Nanobody substitutions against a TonB family C-terminal domain

The target was a TonB family C-terminal domain from Moraxellaceae.

Target sequence: MAAGYLENFRRHVERIANQYYPSEARRNNIMGDVRLMVVISPDGYVKAIRLLESSGSAILDEAAKQSVRQSAPYGHFDEEMGELSELRIIRTWRYSDKIEVTN

Starting nanobody, numbered sequentially along the chain: EVQLVESGGGLVQAGDSLRLSCTASGRISSDFLMAWFRQAPGKEREFVSVIYWNGGVTDYADSVRGRFSISADSAKNTVYLQMNSLKPEDTAVYYCAVQSDAVYSTGNPRRLYDHWGQGTQVTVSS

The two are predicted to dock like this:
């Protein structure tokens, strides 16, 4: 189905997020989970980002959204996905000693 | 392996309500999305509604938004579709489906779903 596309999304976003871990959050030991819905068009651009669950920290919430924006575009949908008009992807950014992006 | 069993279909009059149930057996994760699709005679199977267990996300096709409501009882591994203000055009076989990777689409999304139930017939007479 879309499994390869979704794994590439997760890997890329996780890598970008870890490159740009907010220095203020690291200095102040600010941790938490941010859950987002990301809406992606067939050409790989972000149509929307919706905060589903805040970490309680605006710094982390915004950092998670920025990791999505900075990772775009995500590439065209694979041939097997050709009739989909969009994907709505739900993932959790866990900010701890590192950043993990999980279901 | 996940198995899905739909129930609750039947024959009703326009304006009536029905509640469909989809019970999942086997291993179910809180990361699963469960959805309802329907297929009217001579038409392709179309998206109706989806629910994400872990996060409370729900979504609906435009044709049913405001009339249908999806909910879940995780203790029973069951998803419900409450169908209100039924119209003859809602006549279809209703299918339950599961997606294990927290992703969906409202357009033409049936290829995203891994497992399907057998369906339950809903008939709405005028």
């Amino acid at each position: 189905m879309a499994a390869g596309y979704l794994e590439n999304f997760r890997r890329h976003v996780e890598r970008i997020a870890n490159q740009y871990y907010p220095s203020e959050a690291r200095r102040n030991n600010i941790m938490g989970d941010v859950r987002l819905m990301v809406v992606i068009s067939p050409d790989g651009y972000v149509k929307a980002i919706r905060l589903l669950e805040s970490s309680g920290s605006a710094i982390l919430d915004e950092a998670a959204k920025q990791s999505v924006r900075q990772s775009a575009p995500y590439g065209h949908f694979d041939e097997e996905m050709g009739e989909l008009s969009e994907l709505r992807i739900i993932r959790t950014w866990r900010y701890s000693d590192k950043i993990e992006v999980t279901n | 392996e996940v198995q899905l069993v739909e129930s609750g279909g039947g024959l009703v009059q326009a304006g009536d309500s029905l509640r469909l149930s989809c019970t999942a057996s086997g291993r179910i994760s809180s990361d699963f999305l469960m959805a309802w699709f329907r297929q009217a005679p001579g038409k392709e199977r179309e998206f109706v509604s989806v629910i994400y267990w872990n996060g409370g996300v729900t979504d609906y096709a435009d044709s049913v938004r405001g009339r249908f409501s999806i909910s879940a009882d995780s203790a029973k591994n069951t998803v419900y579709l409450q169908m209100n203000s039924l119209k003859p055009e809602d006549t279809a076989v209703y299918y339950c489906a599961v997606q294990s990777d927290a992703v969906y689409s409202t357009g033409n999304p049936r290829r995203l779903y891994d497992h399907w139930g057998q369906g339950t017939q809903v008939t709405v007479s005028s």

Nothing was measured at the bench, and all structures and effects on binding are computed predictions.

When Y104W+L112F was assessed, the mutant was predicted to perform far below the starting design, which remained the current lead. Both positions lie in the binder's CDR3. Y104 had rested against target M37 and R88 and made a backbone hydrogen bond with R88, while L112 had lain against target L84 and L87. The mutant could not be placed reliably on the target. Either larger side chain may have been too bulky for its site.

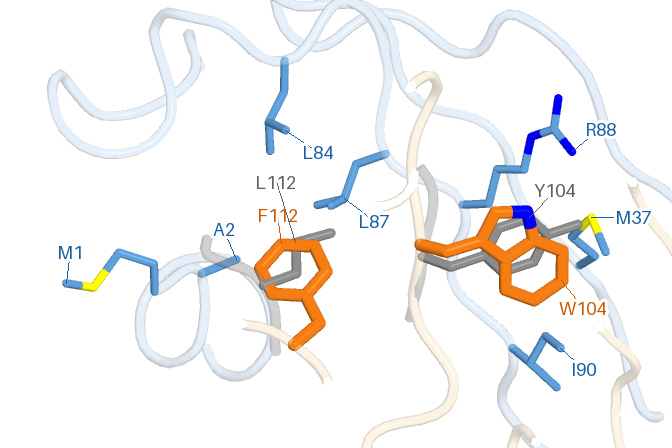
Y104W+L112F near target M37, L84, L87 and R88, with old side chains in gray, new ones in orange and target residues in blue. Here and below, any dashes link polar atoms that lie close in one sampled model; the discussion ignores those that don't recur across predictions.

The predicted effect of D59S+N108R was much weaker binding. D59 in CDR2 had formed a salt bridge with target R88, whereas N108 in CDR3 had only grazed target E83 and L84. No dependable binding mode emerged. Serine cannot supply the charge that paired with R88, a plausible cause, although the new arginine may also have contributed.

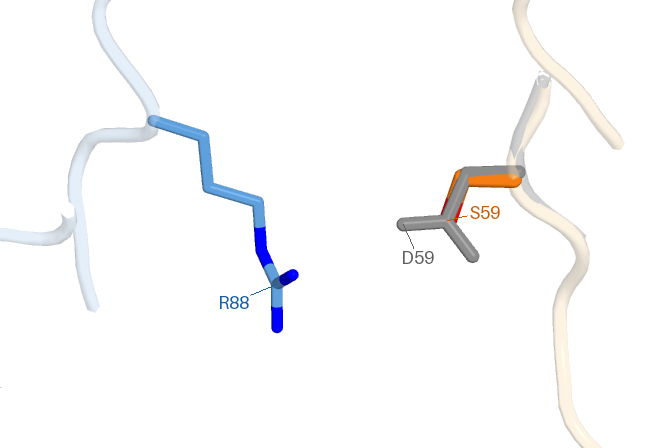
D59S beside target R88, with the mutant overlaid on the earlier pose.

Taken as a pair, A102G+R111K appeared to favor binding in the prediction, and this mutant became the current lead. In CDR3, G102 kept the backbone hydrogen bond with target I90 but gave up alanine's packing against it. R111 had hydrogen-bonded to the backbone of target E80, while K111 only brushed target M1 and E80. Binder V57 also lost contact with target M37. These losses did not explain the gain, though glycine might have let the loop settle more easily against the target's strand.

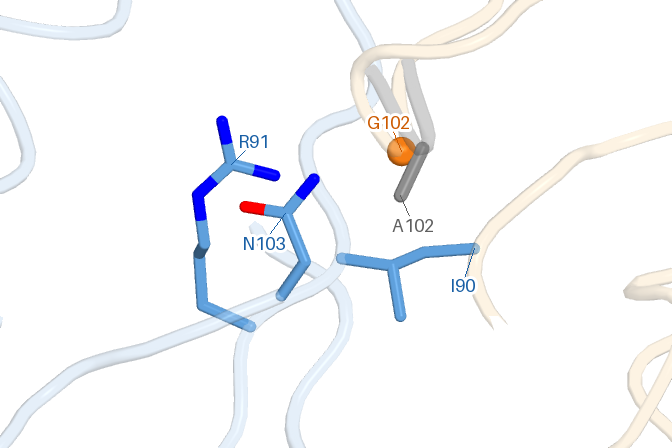
A102G with target I90, R91 and N103.

The complex with the K111T+L112E mutant was predicted to be less tight than that of the current lead. T111 made no lasting contact, and E112 lay against target M1 instead of L87. Binder D101 lost its packing on target L6, and new bonds from binder D31 to target R35 and binder S100 to target N103 did not compensate. A carboxylate was probably a poor replacement for leucine beside a hydrophobic patch.

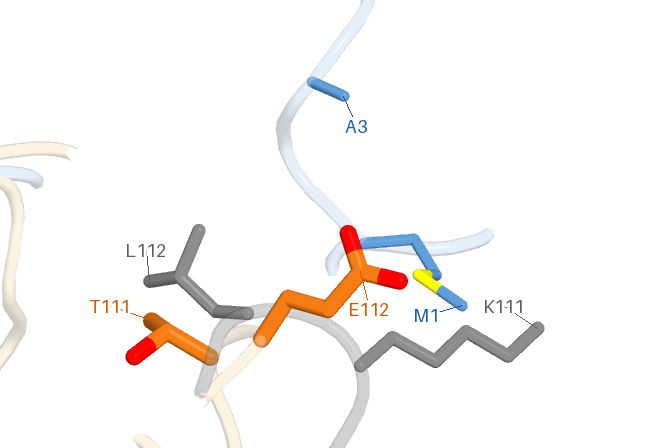
K111T+L112E near target M1 and A3, with the old binder overlaid on the new pose.

According to the prediction, D59H+Y104Q made the binder far worse at holding the target. The pair removed both the charge that bridged to target R88 and the aromatic ring that lay against target R88 and I90. The mutant had no convincing pose, perhaps because two supports around the same arginine went at once.

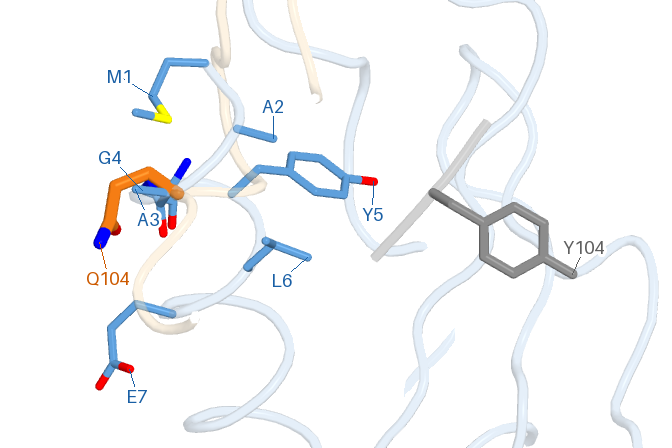
Y104Q overlaid on the earlier pose, with target residues M1 through E7.

On assessment, V57S+Y104R was predicted to fall far short of the current lead. V57 in CDR2 had packed against target L52 and I90, and Y104 against target R88 and I90. No reliable complex was obtained. Serine offers little nonpolar surface, and an arginine at 104 could have been repelled by target R88.

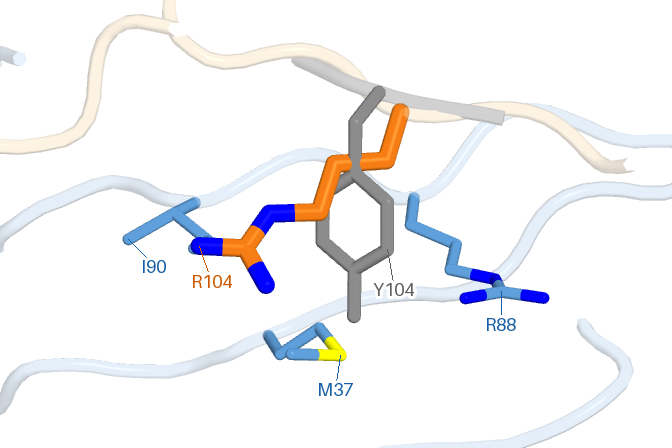
Y104R with target M37, R88 and I90.

The expected effect of Y52L+D59G was a large weakening of binding. Y52 in CDR2 had hydrogen-bonded to target R35 and packed against it and target I90. Leucine has no hydroxyl for that bond, and glycine at 59 has nothing to pair with target R88. The mutant's placement was uncertain, and the two losses could not be separated.

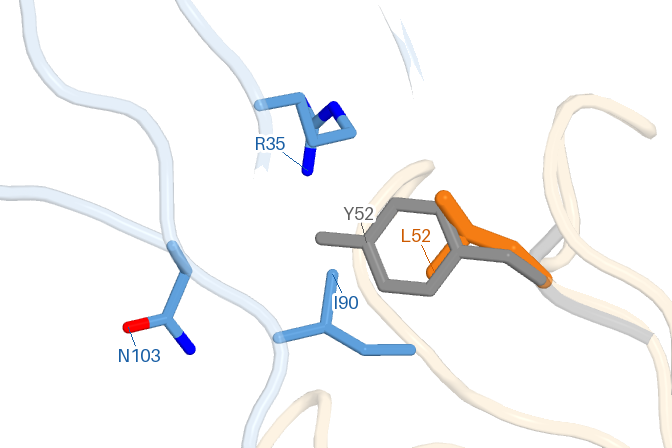
Y52L overlaid on the earlier pose, near target R35, I90 and N103.

Taken together, Y104H+T106S appeared to strongly disfavor binding in the model, which again found no trustworthy pose. T106 in CDR3 had only skimmed target E86 in the current lead, so suspicion fell mainly on position 104. Histidine keeps a ring, but a smaller and more polar one that may cover target R88 and I90 less well than tyrosine.

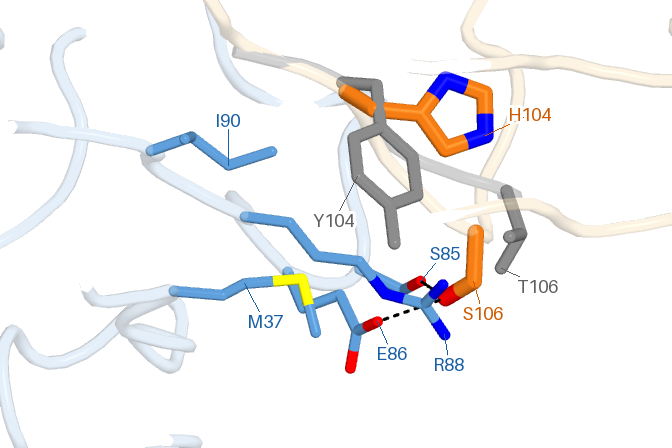
Y104H+T106S with target M37, S85, E86, R88 and I90.

The F32Y+G56L mutant was predicted to form a tighter complex than the current lead, and replaced it. Position 32 in CDR1 made no stable contact as either residue. Position 56 in CDR2 had made none as glycine, but leucine reached target E53. That added packing was the likelier source of the gain, although an indirect effect of Y32 remained possible.

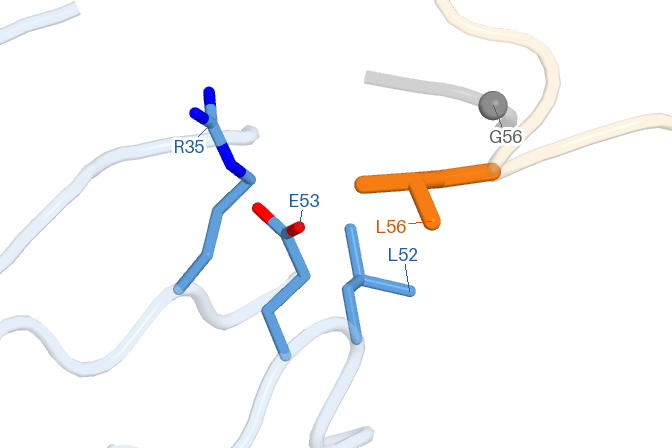
G56L with target R35, L52 and E53.

By the prediction, D101E+G102K left the binder much less able to hold the target. D101 in CDR3 had made a salt bridge with target R91, hydrogen bonds to target R91 and N103, and a contact with target L6. Its neighbor G102 had paired with the backbone of target I90. The mutant yielded no credible pose. Glutamate kept the charge, so its extra length, or the bulk of lysine beside it, may have disturbed this closely fitted stretch.

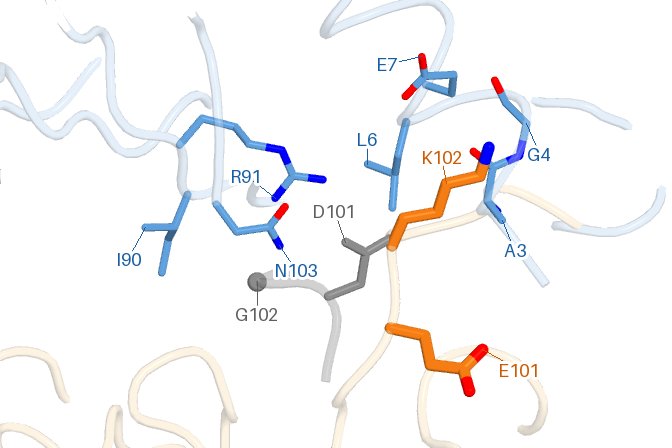
D101E+G102K overlaid on the earlier pose, near target L6, I90, R91 and N103.

Assessment of D101I+N108M put its predicted binding far below that of the current lead. I101 kept the backbone hydrogen bond to target R91 but lost the salt bridge and the contacts with target L6 and N103. M108 packed against target M1 and L84, where asparagine had hardly reached L84. Binder D31 and Y52 gained contacts, while binder L56, Y104 and L112 each lost some packing. The new contacts apparently could not replace the aspartate's polar interactions.

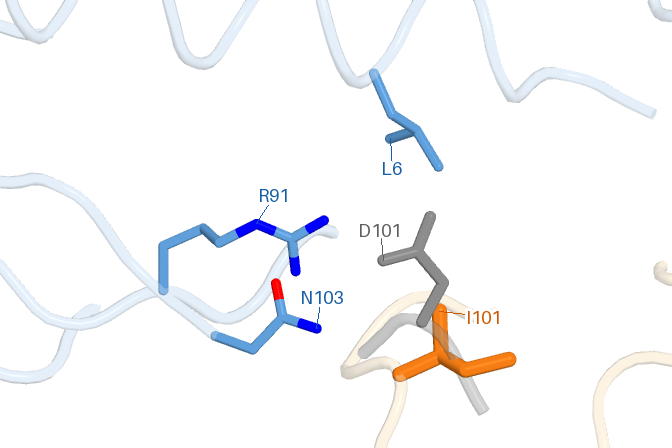
D101I with target L6, R91 and N103.

The computed effect of Y52M+G107R was stronger binding, and the mutant became the current lead. M52 stayed against target I90 but lost tyrosine's hydrogen bond and packing with target R35. R107 in CDR3 rested on target S85, which glycine had scarcely reached. Binder G102 gained a backbone hydrogen bond to target R91, and binder Y104 gained packing on target I90, suggesting a better seated CDR3. The bond to R35 was thus dispensable here, which pointed toward D59G in the earlier Y52L+D59G result.

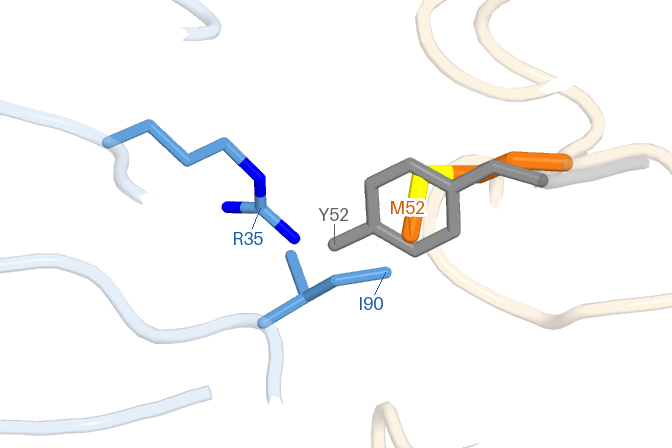
Y52M with target R35 and I90.

As a pair, V57W+V103Q was predicted to disfavor binding heavily. Binder V57 had lain against target M37 and L52, and V103 in CDR3 had sat among target L6, L87 and I89. The mutant could not be docked with any certainty. Tryptophan may have crowded the first site, and glutamine would have brought a polar amide into the hydrophobic second one.

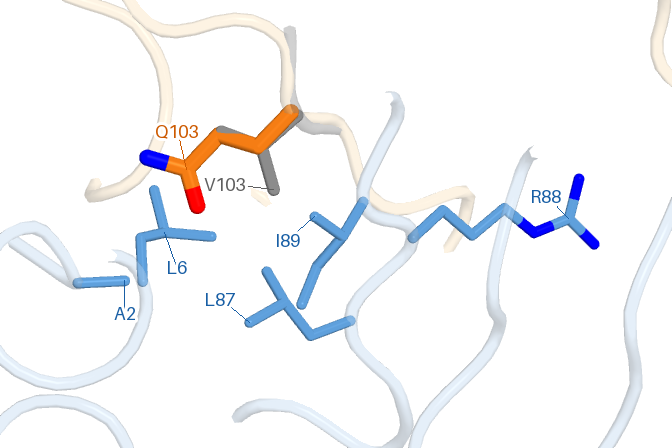
V103Q with target A2, L6, L87, R88 and I89.

The complex with L56G+G102A, which restored two starting residues, was computed to be less tight than that of the current lead. G56 lost leucine's packing against target R35 and E53. A102 kept the backbone bonds to target I90 and R91 and added contact with target N103, while binder V57, D101 and K111 also gained packing. The result fitted a benefit from L56, G102 or both.

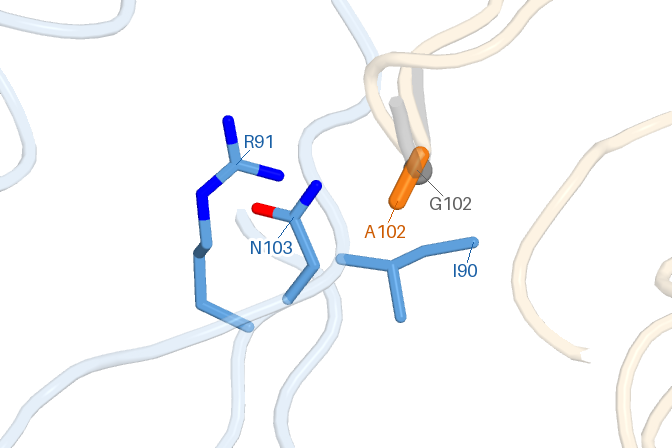
G102A with target I90, R91 and N103.

According to the model, D59E+D101V made the binder far poorer at holding the target. E59 preserved the salt bridge with target R88. V101 kept only the backbone bond to target R91, losing the salt bridge and the hydrogen bond to target N103, and binder V57 came away from target M37. With the charge pair at 59 intact, the loss of D101 was the more likely cause.

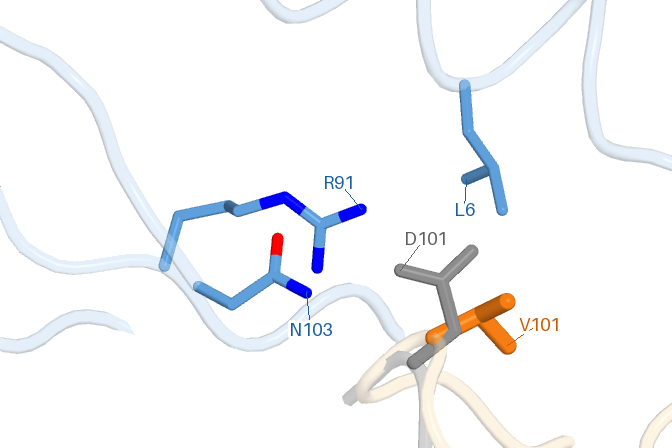
D101V with target L6, R91 and N103.

When assessed, T58L+P109A was predicted to outperform the current lead, and took its place. T58 in CDR2 had made no persistent contact, but L58 packed against target M37, L52 and I90, and its backbone hydrogen-bonded to target R50. It took over M37 and L52 from binder V57, while binder M52, L56 and D101 gained packing on target R35, L52 and L6, respectively. Position 109 in CDR3 only grazed target L84 before and after, so leucine's fit to the hydrophobic face of the strands probably mattered more.

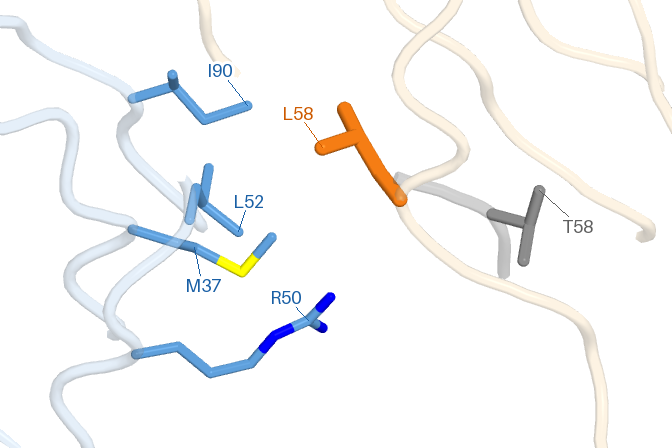
T58L with target M37, R50, L52 and I90.

The expected effect of L58Y+D101L was much weaker binding. Y58 held none of leucine's contacts, and binder V57 returned to the hydrophobic patch as binder L56 left target L52. L101 kept the packing on target L6 and the backbone bond to target R91, but not the salt bridge or the bond to target N103. Tyrosine may have been too large for the patch, and a nonpolar residue again seemed a poor stand-in for D101.

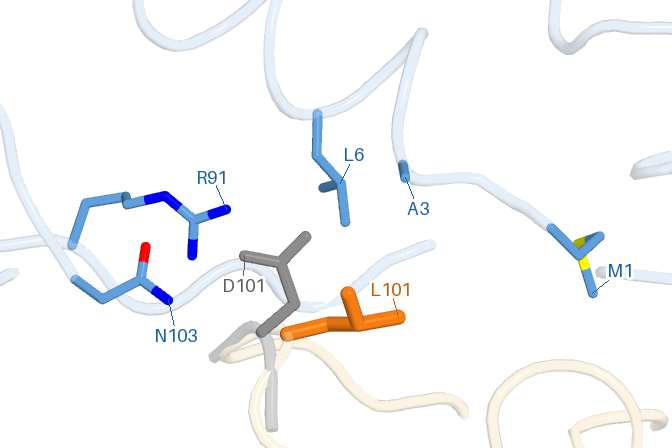
D101L with target M1, A3, L6, R91 and N103.

In combination, S105N+L112V appeared to disfavor binding in the prediction. N105 in CDR3 kept serine's hydrogen bond to the backbone of target E86, but V112 touched target L84 instead of M1 and L87. Binder R107 gained a hydrogen bond to target S85, while binder L58 and Y104 lost target M37 and binder G102 lost its bond to target R91. Valine may have been too short to reach L87, letting the binder shift.

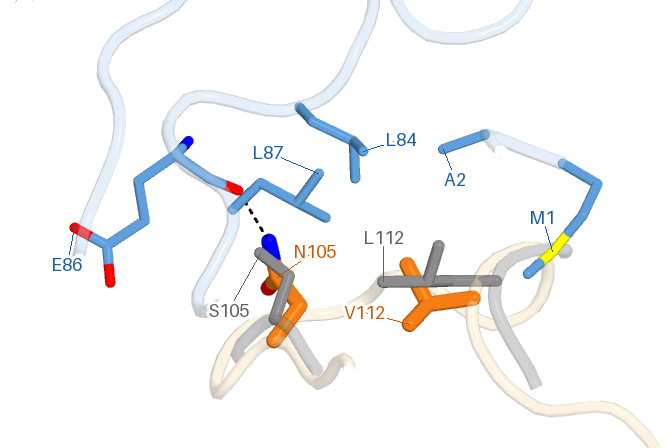
S105N+L112V with target M1, A2, L84, E86 and L87.

The best design overall carried F32Y, Y52M, G56L, T58L, A102G, G107R, P109A and R111K. It was predicted to bind far better than the starting nanobody, with a confidently modelled interface.

Final sequence: EVQLVESGGGLVQAGDSLRLSCTASGRISSDYLMAWFRQAPGKEREFVSVIMWNGLVLDYADSVRGRFSISADSAKNTVYLQMNSLKPEDTAVYYCAVQSDGVYSTRNARKLYDHWGQGTQVTVSS

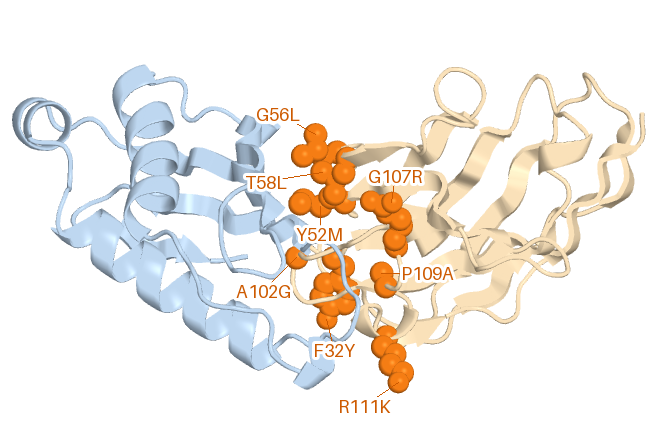
The final complex, with the target in pale blue, the binder in pale orange and the side chains changed from the start as orange spheres.

The predictions favored a binder whose CDR3 ran along target R88 to R91, held by backbone hydrogen bonds from D101, G102 and Y104. The best design had glycine at 102, tyrosine at 104 over target M37, R88 and I90, and aliphatic V103 and L112 against the patch around target L87. It met the target's arginines with acids, D59 for R88 and D101 for R91. In CDR2, the predictions favored medium-sized nonpolar side chains, M52, L56 and L58, across target R35, M37, L52, E53 and I90.

They disfavored mutants that removed either acid, replaced Y104 or L112, put polar residues on the hydrophobic patches, or added large aromatics at 57 or 58. Because every substitution was tested in a pair, these preferences are inferences, firmest at 59, 101 and 104, where several different mutants agreed.